Substitutions in a minibinder designed against ScpB

The target is the SMC-Scp complex subunit ScpB.

Target sequence: MTDFNQQHQLAQQHSKSIEAILHASETPITAKQLCHWLSINPNQLSMALTVLQQRLSQGALTLADTASGYRLQIANDFSPLIQQVFPQRQETLSQALLETLSVIAYKQPVTRGDIEQIRGVTVSSNILRQLFDKGWIIEQGFRDTLGRPALLHTTPAFLAAFGLKSLQDLPKLPDVQQLEI

Starting binder sequence: MKFLFPGGDADSYYVGMQMVNIRKEKDEKRKREIAKETLEFMKEKKFSPEAIEYFKAFLKEHLSQ

A model of the two together, with the target as the first chain:
């Protein structure tokens, strides 16, 4: 029979299997794992994911393609409703922590002194400790200046935690006043 | 708030950086322009109401009304 009809039927079958796996999983699932578990190649996976995305577009879920893999999540349009119905709160980032993390994400590599100059305030050791403890930043290298301050970078754990595939996914800053490093 | 919910407000770093830019800006007219641009971005990207209210609380502290 036509190869197209059989490929489409297989893609529909695999899309259901992928949906079930992602629904049952507490963590994102990589393309490599999906191909392995379903005994399919990358082309078959791509076709199945397209079918799944199209089906989900008519519902409340979206397929997220993160640095750690694929997962199902509630579409952003429903976030206000979910917050109203289930007022579950994670720990809120303080303004200082969010500002500090944002400076590192956009301006890396940066020293503590660079962050302080960009923010215009001293950086609490507690804030940096929180970012290190979460595994979101790492010291990598030193600036060749007096004191040899460590250079700060974000990590793959940061990308995964915030749903980014790469640093190129960060929104471009508009042309506003910026501090040069 | 969605800033603490990974995979929610993935563009929260833009807001964080705009908060830095507002804090450092000395011209009140320019601060209000940055704030307006940031709110429009948050609405366009469909940030949660909690994220928008978080930023508005920041604005109340850093803009003269």
């Amino acid at each position: 029979m036509t190869d197209f009809n059989q490929q489409h039927q297989l893609a529909q079958q695999h899309s259901k299997s992928i949906e079930a796996i992602l629904h049952a999983s507490e963590t994102p699932i990589t393309a490599k794992q999906l191909c392995h578990w379903l005994s399919i190649n990358p082309n078959q996976l791509s076709m199945a994911l397209t079918v799944l995305q199209q089906r989900l577009s008519q519902g409340a879920l979206t397929l997220a393609d993160t640095a750690s893999g694929y997962r199902l999540q509630i579409a952003n349009d429903f976030s206000p409703l979910i917050q109203q119905v289930f007022p579950q709160r994670q720990e809120t980032l303080s303004q200082a922590l969010l500002e500090t993390l944002s400076v590192i994400a956009y301006k890396q590599p940066v020293t503590r002194g660079d962050i302080e100059q960009i923010r215009g305030v001293t950086v609490s050791s507690n804030i940096l400790r929180q970012l290190f403890d979460k595994g979101w930043i790492i010291e990598q290298g030193f600036r060749d200046t007096l004191g040899r301050p460590a250079l700060l970078h974000t990590t793959p754990a940061f990308l995964a935690a915030f749903g980014l595939k790469s640093l190129q996914d960060l929104p471009k800053l508009p042309d506003v006043q910026q501090l040069e490093i | 708030m969605k800033f603490l919910f990974p995979g929610g407000d993935a563009d929260s770093y833009y807001v964080g950086m705009q908060m830095v830019n507002i804090r450092k800006e000395k011209d009140e007219k320019r601060k209000r322009e940055i704030a307006k641009e940031t709110l429009e971005f948050m609405k366009e990207k469909k940030f949660s109401p909690e994220a928008i209210e978080y930023f508005k609380a920041f604005l109340k502290e850093h803009l003269s009304q």

All structures and effects on binding described here are computed predictions, plausible perhaps, but not measurements.

The first variant combines V20K and F58S. In the starting binder, Val20 on helix 1 rests against target Glu99, Ile118 and Arg119, and Phe58 on helix 3 lies against target Gln95. Computed binding goes down sharply, and the starting design remains the running best. The variant cannot be placed reliably on the target, so its contacts are unknown. A lysine may be unwelcome beside the target's nonpolar Ile118 and positive Arg119, but losing the phenylalanine could matter as much.

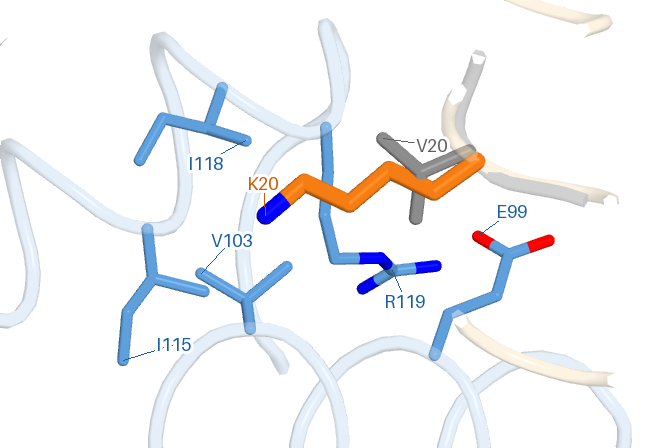
V20K, overlaid on the earlier pose near target Glu99, Ile118 and Arg119, with the old side chain gray, the new one orange and target residues blue. Dashes in these pictures mark polar contacts in a single prediction; the text goes by what most predictions agree on, which may be fewer bonds.

The next variant carries M1F and Y14I. The binder's terminal Met1 only grazes target Arg89 and Thr92, while Tyr14 on helix 1 lies along target Pro171, Leu173 and Pro174. The pair lowers computed binding and is dropped. In a shifted pose, Phe1 finds no lasting partner, and Ile14 keeps both target prolines but misses Leu173. The shorter side chain may cover this loop less well, although its effect is not isolated.

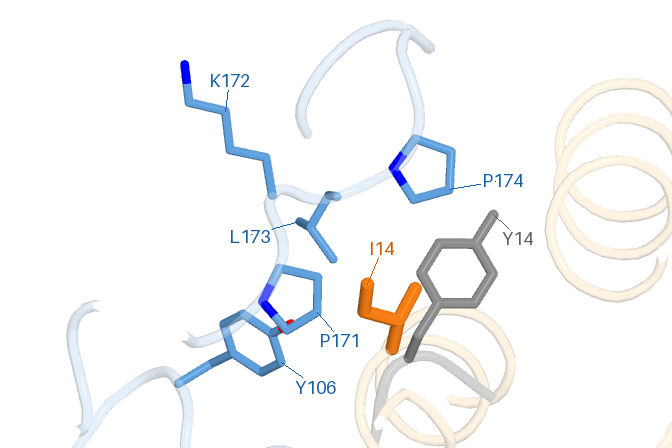
Y14I beside target Pro171, Leu173 and Pro174.

N21Q alone lengthens a helix 1 residue that has no consistent contact with the target. Computed binding is essentially unchanged, and the substitution is not kept. Gln21 also makes no stable contact, so the extra methylene apparently gives the amide nothing to hold.

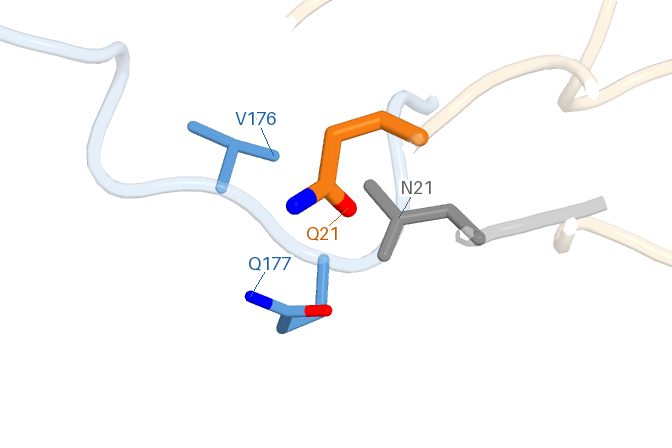
N21Q near target Val176 and Gln177.

Y13H and G16D both alter helix 1. Binder Tyr13 sits among target Leu101, Ser102, Tyr106, Phe158, Phe162 and Leu170, with its backbone hydrogen-bonded to Ser102, while Gly16 lightly touches target Leu98, Glu99 and Ser102. Computed binding falls steeply, and neither substitution is retained. No dependable bound arrangement emerges. Histidine is probably too polar for this largely hydrophobic pocket, and aspartate brings a negative charge near target Glu99; either could be responsible.

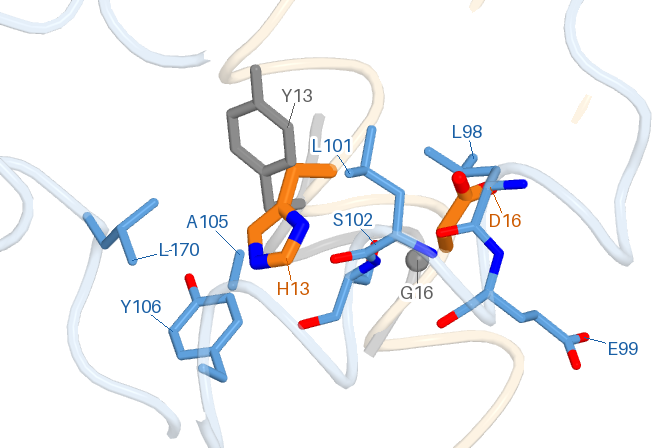
Y13H and G16D, overlaid on the earlier pose among target Leu98, Glu99, Leu101, Ser102 and Tyr106.

Another variant pairs F3Y with Y13L. Phe3, in the binder's N-terminal loop, contacts target Leu98, and Tyr13 fills the pocket just described. Computed binding goes up by a large margin, making this the running best. The pose shifts, and Tyr3 now lies against target His23, Leu72 and Ile74, with a hydrogen bond to His23. Leu13 keeps the pocket contacts except target Tyr106, while binder Ala10 and Val20 gain target Leu164 and Val103, respectively. The added hydroxyl may anchor the loop at a new site, and leucine may suit the nonpolar pocket, but their shares cannot be separated.

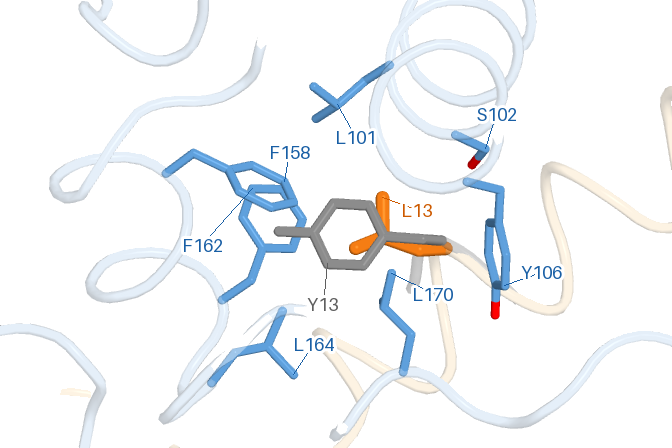
Y13L among target Leu101, Ser102, Phe158, Phe162 and Leu170.

On this background, G16Y and Q18Y add two aromatic rings to helix 1. Gly16 has only glancing contact with target Leu98, Glu99 and Ser102, as does Gln18 with target Leu173 and Pro174. The result is a large drop in computed binding, and the variant is set aside. Tyr16 presses against target Gln95, Leu98 and Glu99, and Tyr18 against Leu173 and Pro174. These fuller contacts do not explain the loss, though the accompanying shift in pose may reflect crowding.

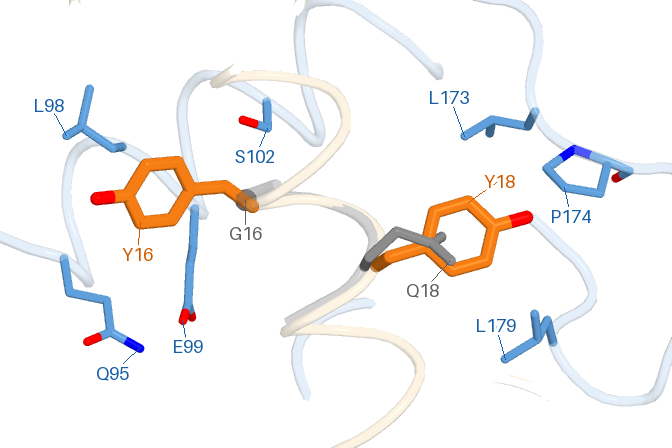
G16Y and Q18Y with target Gln95, Leu98, Glu99, Leu173 and Pro174.

G16Y then appears with K2S, which replaces a binder loop lysine that hydrogen-bonds to the backbone of target His23. Computed binding stays about level, so the running best stands. Ser2 merely brushes target Glu91, and Tyr16 again meets target Gln95, Leu98 and Glu99. Tyrosine can evidently be accommodated here. That suggests the previous loss involves Q18Y or the two rings together, unless K2S is masking a cost.

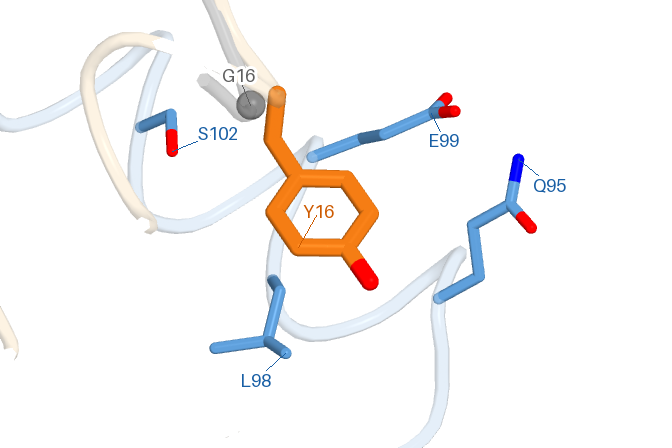
G16Y facing target Gln95, Leu98, Glu99 and Ser102.

The following variant makes L13K and F41A. Binder Leu13 occupies the hydrophobic pocket, and Phe41 on helix 2 leans on target Pro171. Computed binding goes down heavily, and both substitutions are discarded. Lys13 stays in the pocket and also reaches target Leu98 and Tyr106, whereas Ala41 loses touch with the target. Burying a charge among leucines and phenylalanines is probably costly however many neighbors it touches, and removing the helix 2 ring may add to the penalty.

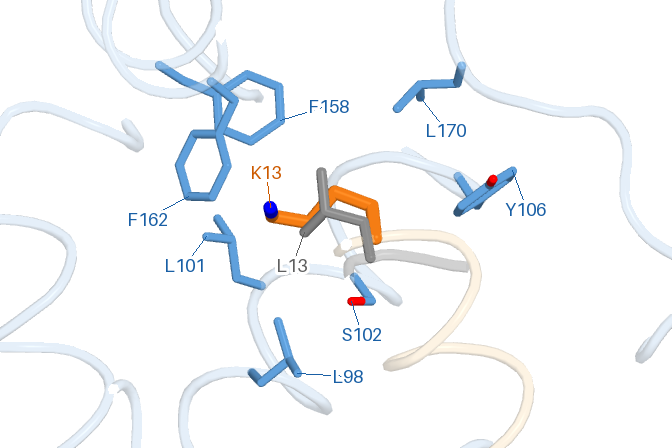
L13K among target Leu101, Tyr106, Phe158, Phe162 and Leu170.

Y14N and K24N place two asparagines on helix 1. At this stage Tyr14 contacts target Pro171 and Leu173, and Lys24 skims target Gln117 and Ile118. There is little change in computed binding, and the pair is not adopted. Asn14 hydrogen-bonds to the target backbone at Pro171 and Lys172, and Asn24 does so at Ile118. Binder Gln18 takes over the contact with target Leu173. The new polar bonds may roughly repay the loss of aromatic packing.

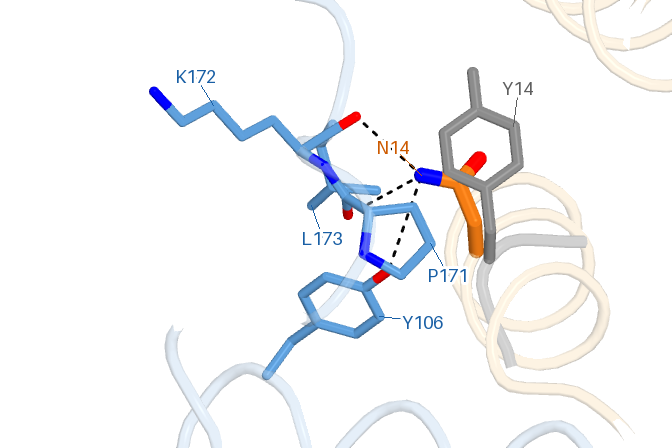
Y14N beside target Pro171, Lys172 and Leu173.

Next, L13F enlarges the binder's pocket residue, and N21M replaces an asparagine that still lacks a regular partner. Computed binding holds about steady, leaving the running best in place. Phe13 retains the leucine's contacts and adds target Leu98, Met21 just reaches target Gln177, and binder Ala10 loses target Leu164. The pocket seems to accept either an aliphatic or an aromatic hydrophobic group, with no evident benefit from extra size.

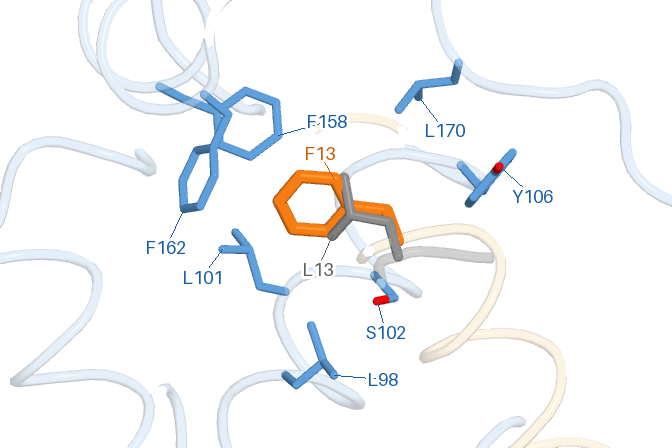
L13F among target Leu98, Leu101, Phe158 and Phe162.

M17V and F41W are tested together. Met17 on helix 1 touches target Ser102, Val103, Tyr106 and Leu173, and Phe41 touches target Pro171. Computed binding rises, and this variant becomes the running best. Val17 trades target Val103 for Leu179, while Trp41 stays on Pro171. As the pose adjusts, binder Met19 gains target Glu99, and binder Lys24 settles against target Ile118 and hydrogen-bonds to its backbone. A compact valine may let the helix seat more closely, although the larger tryptophan could also contribute.

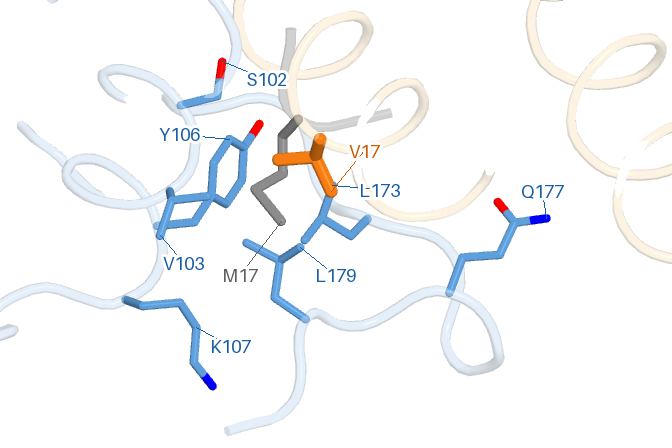
M17V with target Ser102, Val103, Tyr106, Leu173 and Leu179.

G16T and E61N change two marginal contacts: binder Gly16 near target Leu98, Glu99 and Ser102, and Glu61 on helix 3 near target Gln95. Computed binding goes down, and the pair is left behind. Thr16 fits against all three of the glycine's neighbors, and Asn61 has no persistent contact. However, binder Leu13 loses its backbone hydrogen bond to target Ser102, and binder Met19 leaves target Gln95 and Glu99. Since tyrosine is tolerated at position 16 in one variant, threonine's branching next to the backbone is a likelier cause than size, though E61N may share the blame.

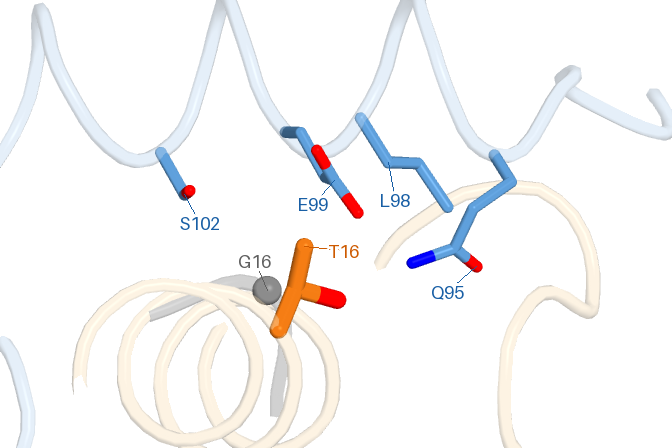
G16T facing target Leu98, Glu99 and Ser102.

V17I and W41Y revisit binder Val17, which contacts target Ser102, Tyr106, Leu173 and Leu179, and binder Trp41, which rests on target Pro171. With both in place computed binding declines, so valine and tryptophan stay. Ile17 exchanges target Leu179 for Val103, restoring the pattern seen with methionine, and Tyr41 scarcely reaches target Pro171. Binder Lys24 and Tyr54 also lose packing against target Arg119 and Leu98, respectively. Extra bulk at position 17, a smaller ring at 41, or both may loosen the fit.

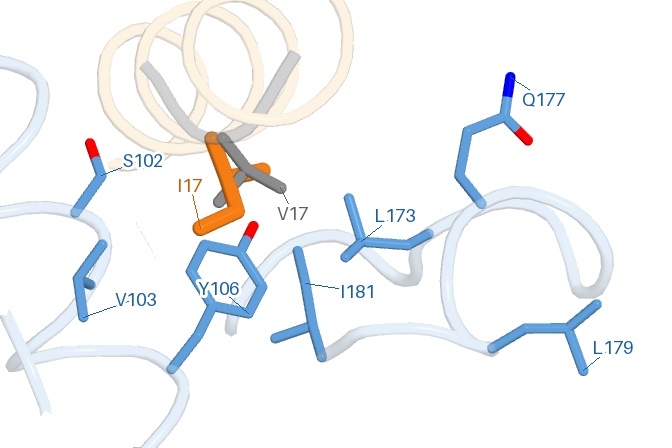
V17I with target Val103, Tyr106, Leu173 and Leu179.

N21R is a single substitution at binder Asn21, which in the running best now hydrogen-bonds to the backbone of target Gln177. Computed binding goes up, and the arginine is carried forward. Arg21 bonds to the backbone of target Val176 and lies along Gln177. In the shifted pose, binder Tyr14 also bonds to target Gln177, and binder Arg23 is no longer close to the like charge of target Arg119. Arginine's reach and hydrogen-bond donors plausibly secure the target's C-terminal loop in a way that glutamine and methionine, on earlier backgrounds, do not.

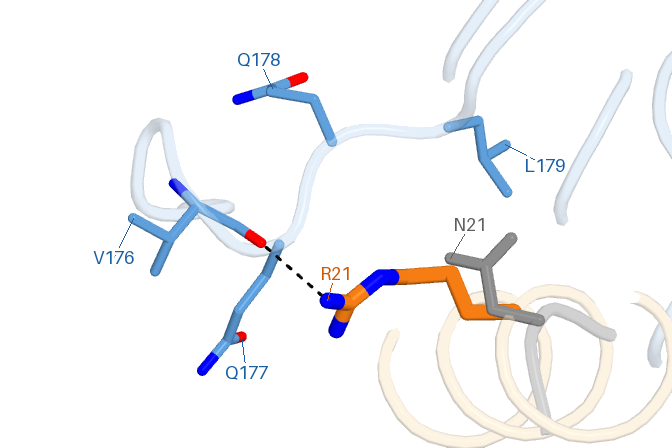
N21R near target Val176, Gln177 and Leu179, with the earlier binder overlaid on the new pose.

A10F changes the start of helix 1, where Ala10 touches target Leu164 and Pro171 and shares a backbone hydrogen bond with target Phe162. Computed binding drops sharply, and alanine is retained. Phe10 keeps the same partners, so the local contacts do not account for the loss. The pose moves, however: binder Tyr14 releases target Gln177, and binder Arg23 again approaches target Arg119. A rigid ring here may displace the helix enough to undo those distant gains.

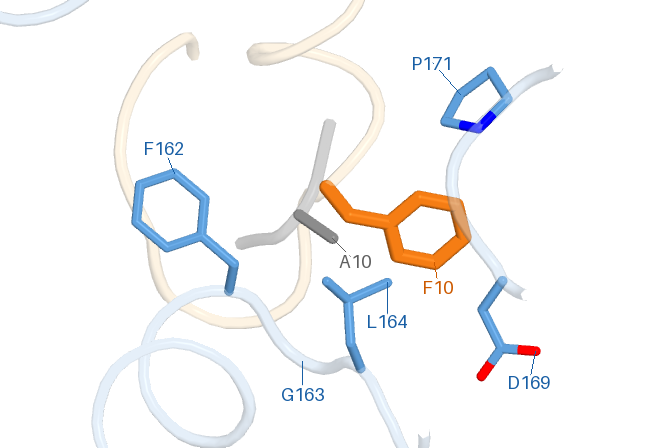
A10F beside target Phe162, Leu164 and Pro171.

A10R replaces the same alanine, together with E50M on helix 3, where Glu50 makes slight contact with target Ser79. Computed binding hardly moves, and neither substitution is kept. Arg10 stays against target Leu164 and bonds to the backbone of Asp169, giving up Phe162 and Pro171, while Met50 settles on target Ser79. A flexible side chain may escape the crowding that a ring causes, though compensation by E50M cannot be excluded.

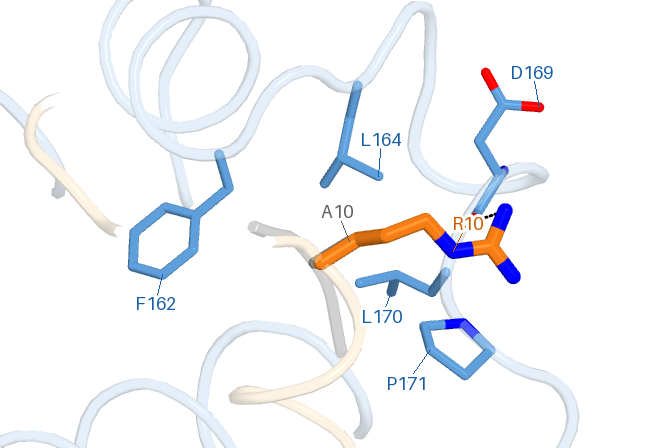
A10R with target Phe162, Leu164, Asp169 and Pro171.

The best design overall is the one reached with N21R, and it carries F3Y, Y13L, M17V, N21R and F41W. Its computed binding is far above that of the starting design, and its interface is predicted with confidence.

Final binder sequence: MKYLFPGGDADSLYVGVQMVRIRKEKDEKRKREIAKETLEWMKEKKFSPEAIEYFKAFLKEHLSQ

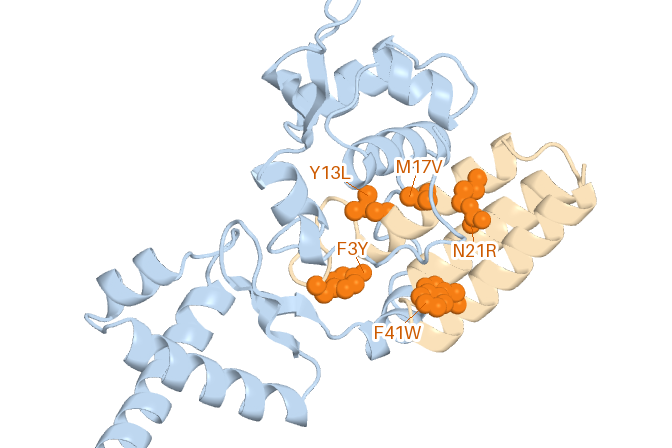
The final complex, with the target pale blue, the binder pale orange and side chains that differ from the start as orange spheres.

The predictions favor a binder whose first helix carries most of the interface. Position 13 calls for a hydrophobic side chain, leucine or phenylalanine, in the pocket lined by target Leu101, Phe158, Phe162 and Leu170. Compact residues suit the same face of the helix: alanine at 10, glycine at 16, and valine at 17 and 20. The target's C-terminal loop is held by binder Tyr14, Arg21 and Trp41, which combine aromatic packing near its prolines with hydrogen bonds, while binder Arg23 forms a salt bridge with target Glu99. Tyrosine at binder position 3 accompanies an N-terminal loop that lies against target Arg71 and Ile74. Of the retained substitutions, only N21R is tested alone; the others are supported as pairs.

The predictions disfavor phenylalanine at binder position 10. Less certainly, because the evidence comes from paired substitutions, they also disfavor histidine or lysine at 13, isoleucine at 14 or 17, aspartate or threonine at 16, tyrosine at 18, lysine at 20 and a shrinking side chain at 41. Added contact does not by itself raise computed binding, which appears to depend more on keeping the whole helix well seated.